The target is a carboxymuconolactone decarboxylase family protein from Hyphomicrobiales.

Target sequence: MDLERFDKGMDTRKSVLSTEHVENTFRNVNDFTRPLQDMITEICWGQAWADPALDRPRRSILTLGILATLGRFAEFETHLRAGVRNGLTKAELQAMLTHIAVYCGMPIAVECARSMQKVLDAEPM

Starting nanobody, numbered sequentially along the chain: QVQLQESGGGLVQPGGSLRLSCAASGRTDTIRFMGWFRQAPGKGREFVASINALLGPTDYTDSVKGRFTISRDNAKNTMYLQMNNLKPEDTATYYCARLDRPGDYKDEESYDHWGQGTQVTVSS

Computed backbone of the complex, before any changes:
Amino acid sequence: MDLERFDKGMDTRKSVLSTEHVENTFRNVNDFTRPLQDMITEICWGQAWADPALDRPRRSILTLGILATLGRFAEFETHLRAGVRNGLTKAELQAMLTHIAVYCGMPIAVECARSMQKVLDAEPM
Amino acid sequence: QVQLQESGGGLVQPGGSLRLSCAASGRTDTIRFMGWFRQAPGKGREFVASINALLGPTDYTDSVKGRFTISRDNAKNTMYLQMNNLKPEDTATYYCARLDRPGDYKDEESYDHWGQGTQVTVSS
């Protein structure tokens, strides 16, 4: 484990997903899941998400497109909350729905729209 | 063609309150964040508060937490800063700002559009 990358990864993970979300995740970690969670923190967050070549709104859009394609809507909702928290705009969300409809089909785009409406109907924190 | 205009500044005694308004024009579906900054004489412009344009989460600099509240009325396209329990160190020109491009909402350099500023003076 690269400790510098892990520490950067933890900061990035909390900044993107929120401190509360990350603390809850680690509250549920056990001996079986810890090695995976450490790898996620170091590599996913400390290398991929920490790379400024894609700013956070653009990286969130890419991630949301991947999750929509995989049909992973629980994770889609998590990353949607994070993406909006980190500055995704209404125009970007609407453009993303159109793009998903064109490339993935209407049923997936409608499910993404339901997730977006659910997140947007949640009142400000 | 985005325009921002602050109002509501003035002279107030310590412990007093003021409510600043920031009236905005132009396209609103591209806003990422809106914010308030302030600049005291002889100092740089510093972050005060921000609000996420879509969900409404807020953030504040430590020195104003619990005293200042940022809010937004989407129907009026207006942002507010409610300032309670004002102190002499809050004396500054207050600016509203809008962030449309990717950037850190705490960094003044990230903001694309600025108002003209409104003076807040806290003295006895």
């Amino acid at each position: 484990m690269d400790l510098e990358r892990f520490d950067k990864g933890m900061d990035t993970r909390k900044s993107v997903l929120s401190t509360e979300h990350v603390e809850n995740t680690f509250r549920n970690v056990n001996d079986f899941t810890r090695p995976l969670q450490d790898m996620i923190t170091e590599i996913c967050w400390g290398q991929a998400w920490a790379d400024p070549a894609l700013d956070r709104p653009r990286r969130s859009i890419l991630t949301l497109g991947i999750l929509a394609t995989l049909g992973r809507f629980a994770e889609f909702e998590t990353h949607l909350r994070a993406g909006v928290r980190n500055g995704l705009t209404k125009a970007e969300l609407q453009a993303m729905l159109t793009h998903i409809a064109v490339y993935c089909g209407m049923p997936i785009a409608v499910e993404c729209a339901r997730s977006m409406q659910k997140v947007l109907d949640a009142e400000p924190m | 063609q985005v325009q921002l205009q602050e109002s509501g500044g003035g002279l107030v005694q310590p412990g007093g309150s003021l409510r600043l308004s920031c009236a905005a024009s132009g396209r609103t579906d591209t806003i990422r964040f809106m914010g308030w900054f302030r600049q005291a004489p002889g100092k740089g412009r510093e972050f005060v508060a921000s609000i996420n344009a879509l969900l409404g989460p807020t953030d504040y600099t430590d020195s104003v937490k619990g005293r200042f509240t940022i809010s937004r009325d989407n129907a009026k396209n207006t942002m507010y800063l409610q300032m309670n329990n004002l102190k002499p160190e809050d004396t500054a020109t207050y600016y509203c700002a809008r962030l449309d491009r990717p950037g850190d909402y705490k960094d003044e350099e990230s903001y694309d559009h600025w108002g003209q500023g409104t003076q807040v003076t806290v003295s006895s």

Every structure and outcome here is a computed prediction, and none has been tested by experiment.

## Trial 1: L54Q and L55Y

For the L54Q and L55Y variant, the predicted strength of binding shrinks sharply. In the parent, our best design so far, both CDR2 leucines lie against target Val84 and Leu120. With a polar glutamine and a bulky tyrosine there, the binder can't be placed reliably. Disturbed hydrophobic contact is a plausible cause, but we can't separate the two swaps. We keep the starting design.

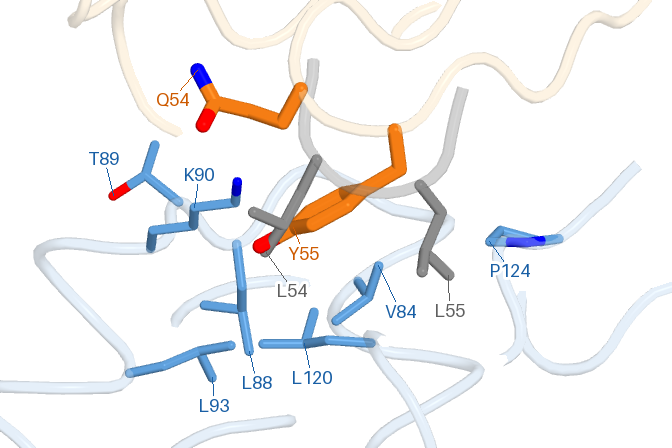
L54Q and L55Y, with old side chains in gray, new ones in orange, and target residues including Val84, Lys90 and Leu120 in blue. These views use one predicted model apiece and draw its polar contacts as dashes; the discussion ignores those that don't recur across predictions.

## Trial 2: L55Q

By the model's reckoning, the L55Q variant is a stronger binder than the parent. Leu55 contacts target Val84, Val119 and Leu120, whereas glutamine keeps Leu120 and reaches Pro124. A polar side chain may suit this edge of the patch, near the target's tail. Meanwhile, binder Pro57 settles against target Arg85, and binder Asn52 loses its hydrogen bond to that arginine's backbone. We carry L55Q forward.

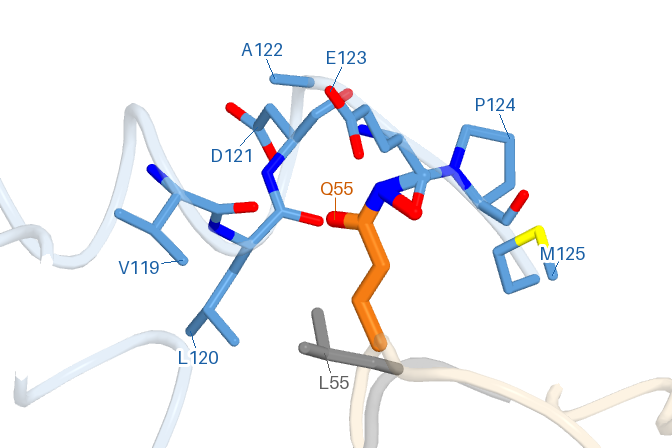
L55Q with target Val119, Leu120 and Pro124.

## Trial 3: F33W and Q55L

In the modelled complex, F33W with Q55L is a strongly affinity-reducing change. The parent's Phe33 rests on target Asn86 and Gly87, and its Gln55 on Leu120 and Pro124; the variant finds no dependable fit. Q55L simply undoes our earlier gain, so the larger loss suggests that tryptophan is also a burden, perhaps too big for this spot. The parent stays.

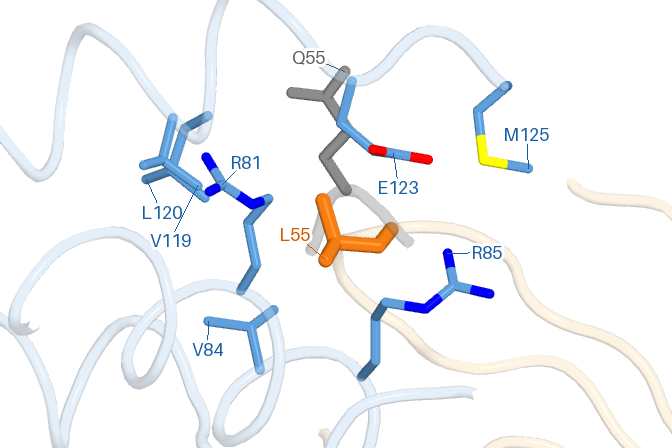
Q55L with target Val84, Val119 and Leu120.

## Trial 4: G56N

Introducing G56N lowers the binder's predicted affinity. Glycine only grazes target Met125, while asparagine hydrogen-bonds to its backbone and leans on Pro124. Binder Leu54 also trades target Lys90 for Val119. But binder Arg32 loses target Pro57, and binder Asn52 loses its bond to the backbone of target Val84. The new contacts seem to cost more valuable ones, and we keep glycine.

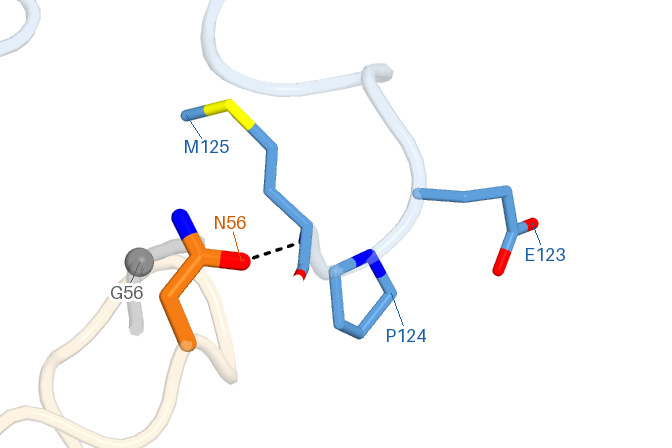
G56N with target Glu123, Pro124 and Met125.

## Trial 5: F33L and Q55M

Following F33L and Q55M, the target is expected to be bound far worse than by the parent. We remove the aromatic ring from target Asn86 and Gly87, and the polar amide from beside Leu120 and Pro124, and no clear binding arrangement remains. Leucine may cover that loop less well than a flat ring, though methionine could share the blame. Neither swap is kept.

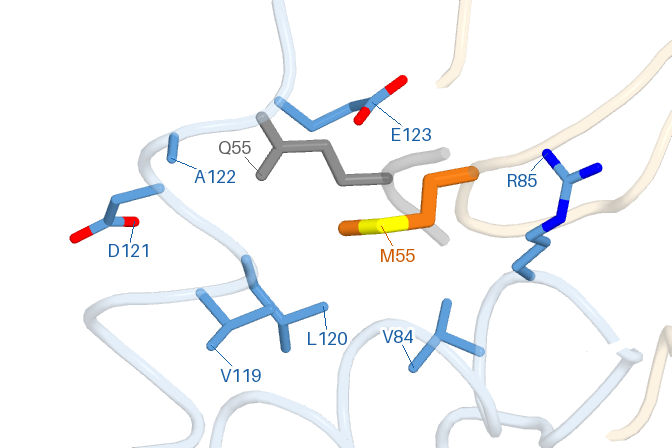
Q55M with target Val84, Val119 and Leu120.

## Trial 6: R32T and I51W

Within the binder, R32T with I51W greatly decreases the computed affinity. The parent's Arg32 contacts target Pro57, Gly87 and Thr89, hydrogen-bonds to the Gly87 backbone and forms a salt bridge with Glu92. Threonine has neither that reach nor that charge. Binder Ile51 has no consistent target contact, but tryptophan there might distort CDR2. The variant's placement is uncertain, and we drop it.

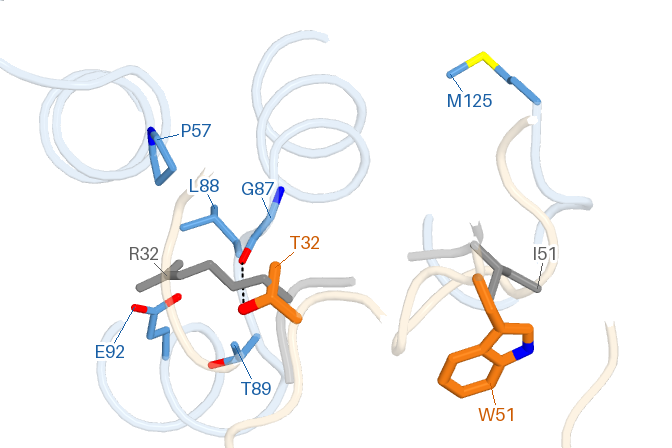
R32T and I51W with target Pro57, Gly87, Thr89 and Glu92.

## Trial 7: I31V and P57S

For the I31V and P57S variant, the predicted strength of binding grows. Binder residue 31 just brushes target Thr89 either way. At binder position 57, proline's contact with target Arg85 gives way to serine's faint contact with Pro124 and Met125. Nearby, binder Asn52 regains its bond to the backbone of target Arg85, and binder Gln55 picks up target Val84. Removing a rigid proline may let CDR2 settle, though neither swap is tested alone. Both go forward.

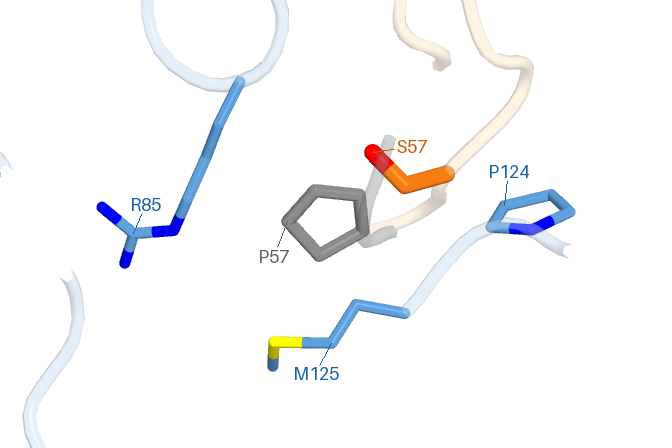
P57S with target Arg85, Pro124 and Met125.

## Trial 8: D29E and L54I

By the model's reckoning, the D29E and L54I variant is a much weaker binder than the parent. Binder Glu29 keeps aspartate's contact and backbone hydrogen bond with target Ala91, but loses Lys90. Binder Ile54 has the same target neighbours as leucine: Val84, Thr89, Lys90 and Leu120. Such small contact changes don't explain so large a drop. We keep the parent.

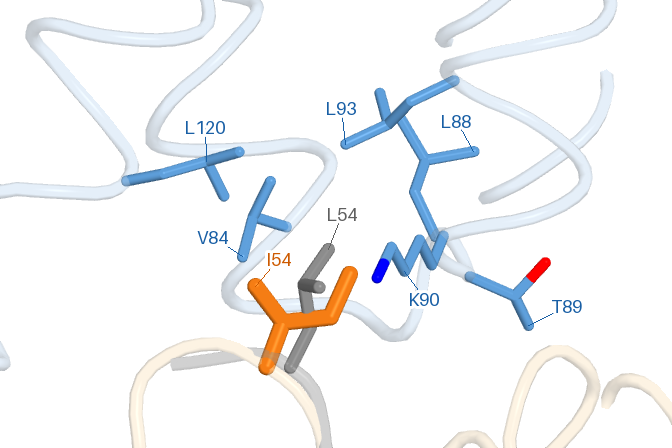
L54I with target Val84, Thr89, Lys90 and Leu120.

## Trial 9: V31I and S57R

In the modelled complex, V31I with S57R is roughly affinity-neutral. Binder residue 31 still only skims target Thr89. Arginine goes beyond serine's light touch, lying against target Arg85 and Met125 and hydrogen-bonding to the Met125 backbone. It also brings a positive charge close to that of Arg85, and the repulsion may cancel the benefit. The parent stays.

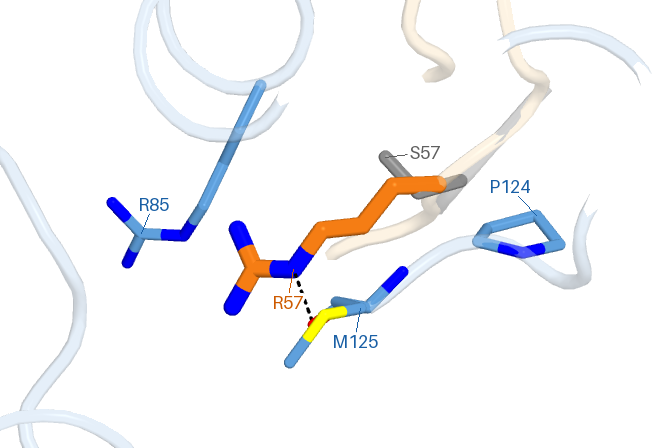
S57R with target Arg85, Pro124 and Met125.

## Trial 10: G56N

Introducing G56N into the current parent lowers its predicted affinity. Like glycine, the asparagine hardly meets target Pro124. Binder Gln55 gains hydrogen bonds to the backbone of target Val119 and Ala122, and binder Ser57 leans on Pro124, but binder Asn52 loses its bond to target Arg85. So in both backgrounds this swap costs an Asn52 bond, which may matter more than the additions. Glycine stays.

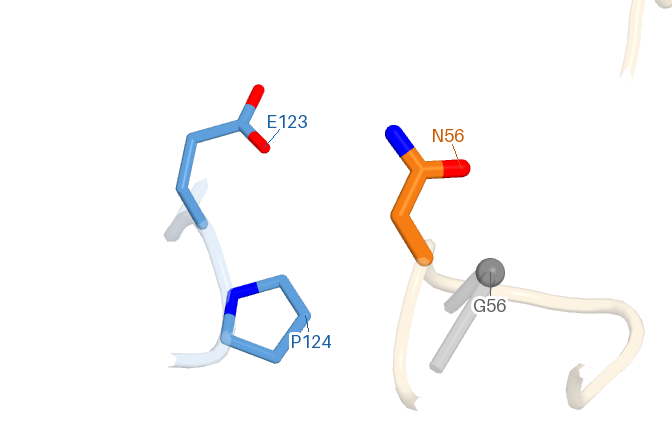
G56N with target Glu123 and Pro124.

## Trial 11: N52H and L54F

Following N52H and L54F, the target is expected to be bound much worse than by the parent. Binder Asn52 normally bonds to the backbone of target Val84 and Arg85, while binder Leu54 nestles among Val84, Thr89, Lys90 and Leu120. With rings at both positions, no convincing complex emerges, possibly because they crowd a close fit. We discard both.

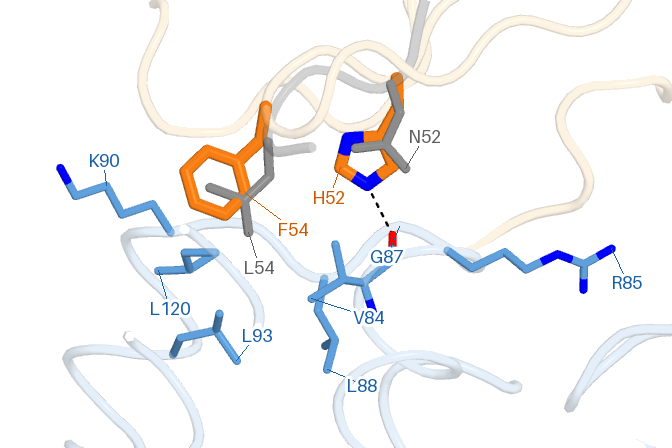
N52H and L54F with target Val84, Arg85, Lys90 and Leu120.

## Trial 12: R32Y and N52Y

Within the binder, R32Y with N52Y steeply decreases the computed affinity. Tyrosine can't reproduce arginine's salt bridge to target Glu92, and it is probably too long to replace asparagine against the backbone of target Val84 and Arg85. Either could explain why the variant has no settled position on the target. The parent is unchanged.

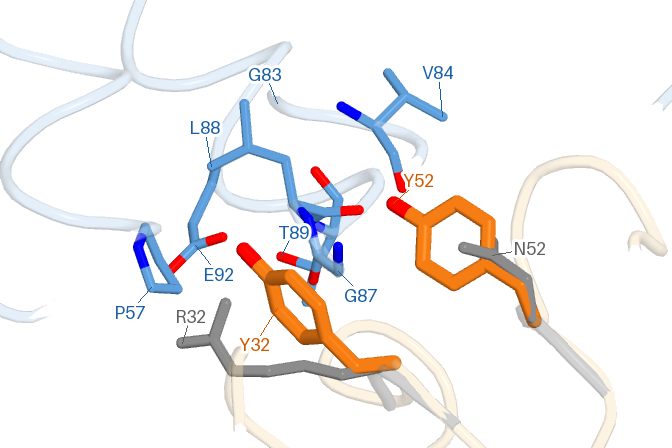
R32Y and N52Y, laid onto the parent's pose, with target Val84, Gly87 and Glu92.

## Trial 13: V31Q and L54D

For the V31Q and L54D variant, the predicted strength of binding shrinks greatly. Binder Val31 has only a glancing contact with target Thr89, but binder Leu54 sits against hydrophobic Val84 and Leu120, where burying a charged aspartate should be costly. That remains an inference, since the swaps come together and the new contacts can't be trusted. We keep neither.

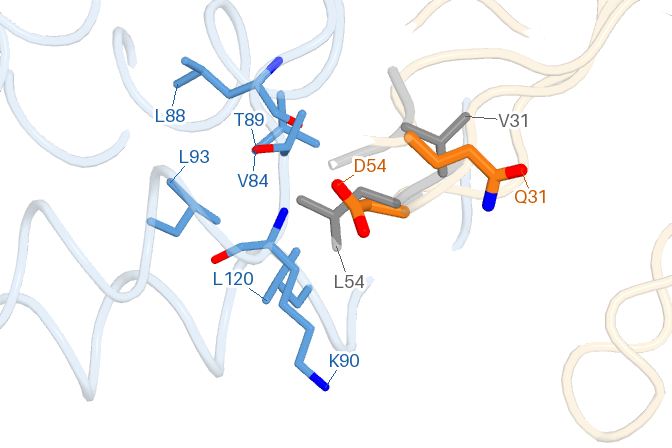
V31Q and L54D, laid onto the parent's pose, with target Val84, Thr89 and Leu120.

## Trial 14: D29Y and G56L

By the model's reckoning, the D29Y and G56L variant is a far weaker binder than the parent. Binder Asp29 lies along target Lys90 and Ala91, with a backbone bond to the latter, while binder Gly56 scarcely reaches target Pro124. The variant has no well-defined docking. Tyrosine may upset the backbone pairing, or CDR2 may need glycine's flexibility. We stay with the parent.

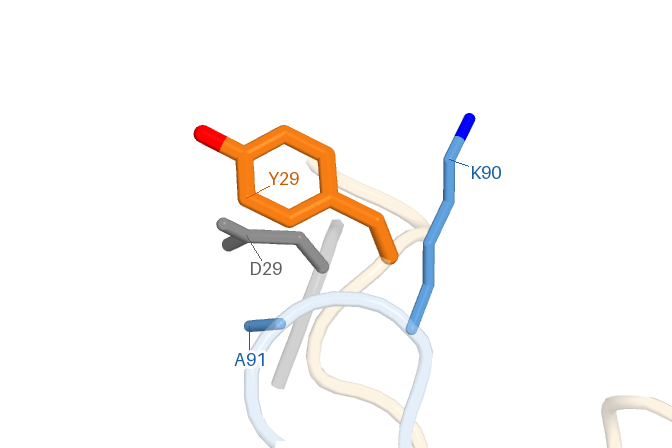
D29Y with target Lys90 and Ala91.

## Trial 15: R27N and N52Y

In the modelled complex, R27N with N52Y is a heavily affinity-reducing change. Binder Arg27 only brushes target Ala91, whereas binder Asn52 holds the backbone of target Val84 and Arg85. As with the earlier Tyr52 variant, we get no reliable placement. That casts suspicion on tyrosine, although it is accompanied by another swap each time. Both swaps are dropped.

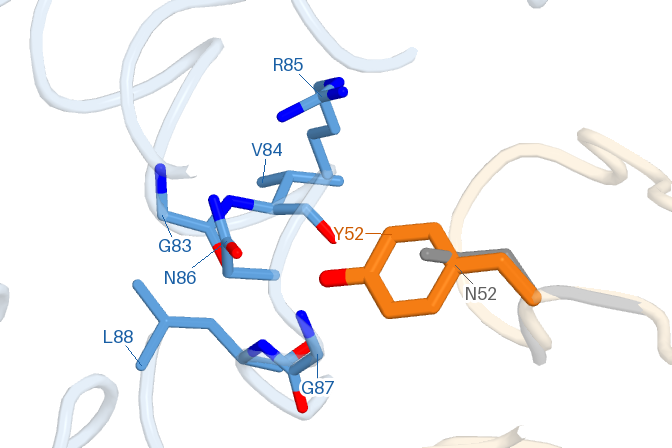
N52Y, laid onto the parent's pose, with target Val84, Arg85 and Asn86.

## Trial 16: D29K and N52W

Introducing D29K and N52W lowers the binder's predicted affinity by a wide margin. The complex becomes uncertain, so we reason from the parent. Lysine would replace a negative charge with a positive one beside target Lys90, and tryptophan would put a large ring where a small amide bonds to target Val84 and Arg85. Both could hurt, and neither is kept.

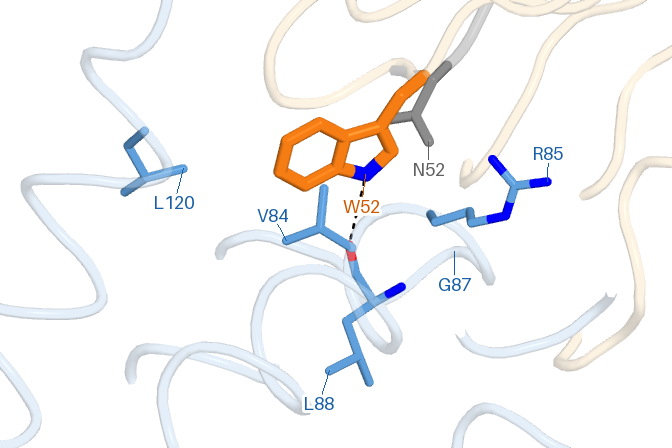
N52W with target Val84, Arg85 and Gly87.

## Trial 17: R32G and P102K

Following R32G and P102K, the target is expected to be bound far less well than by the parent. Glycine removes the side chain that reaches target Gly87 and Glu92. In CDR3, a flexible, charged lysine replaces the compact proline resting on target Asp55 and Pro57. Either loss might account for the lack of a trustworthy binding mode. The parent stays.

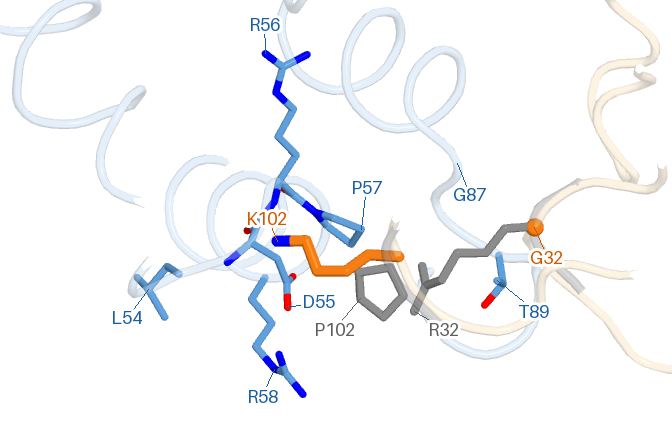
R32G and P102K, laid onto the parent's pose, with target Asp55, Pro57 and Gly87.

## Trial 18: A53V and L99Q

Within the binder, A53V with L99Q increases the computed affinity. Neither position keeps up a contact with the target, before or after, so direct contacts don't explain the gain. The swaps might help shape CDR2 and CDR3, but we can't say which matters. We carry both forward.

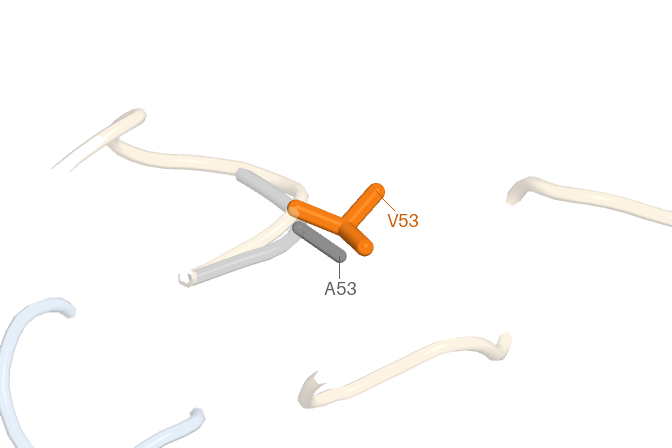
A53V, with no target residue near enough to be drawn.

## The resulting design

The best design overall carries I31V, A53V, L55Q, P57S and L99Q. It is predicted to bind far better than the starting nanobody, with a confidently modelled interface.

Final sequence: QVQLQESGGGLVQPGGSLRLSCAASGRTDTVRFMGWFRQAPGKGREFVASINVLQGSTDYTDSVKGRFTISRDNAKNTMYLQMNNLKPEDTATYYCARQDRPGDYKDEESYDHWGQGTQVTVSS

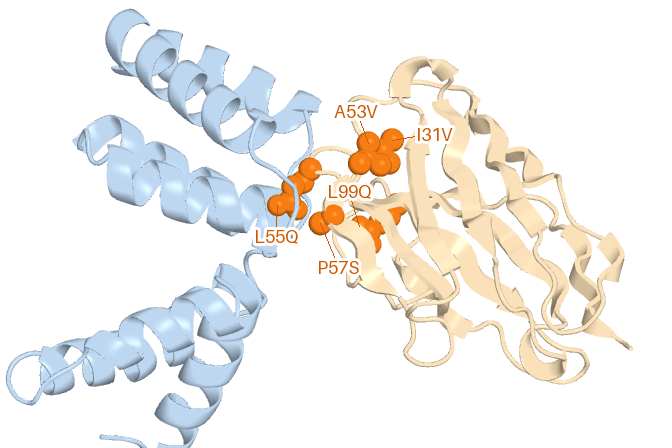
The whole final complex, with the target in pale blue, the binder in pale orange and side chains that differ from the start as orange spheres.

So what does this target want? The predictions favor a binder that grips its stretch from Val84 to Leu93, including the backbone. In CDR1, that means Asp29 against target Lys90 and Ala91, a long, positive Arg32 reaching target Gly87 and Glu92, and a flat Phe33 over target Asn86 and Gly87. In CDR2, it means the small amide of Asn52 bonding to the backbone of target Val84 and Arg85, and hydrophobic Leu54 among target Val84, Thr89, Lys90, Leu93 and Leu120. In CDR3, compact Pro102 covers target Asp55 and Pro57. These preferences come from paired swaps, so each residue's share is inferred.

At the binder's edge, the predictions favor polar glutamine at 55, glycine at 56, and serine at 57 alongside Val31, although Arg57 with Ile31 does about as well. Away from direct contact, they favor Val53 together with Gln99. They argue against rings at binder position 52, against replacing Arg32 or Leu54, and against gaining contacts with the target's tail at the expense of the hydrogen bonds made by Asn52.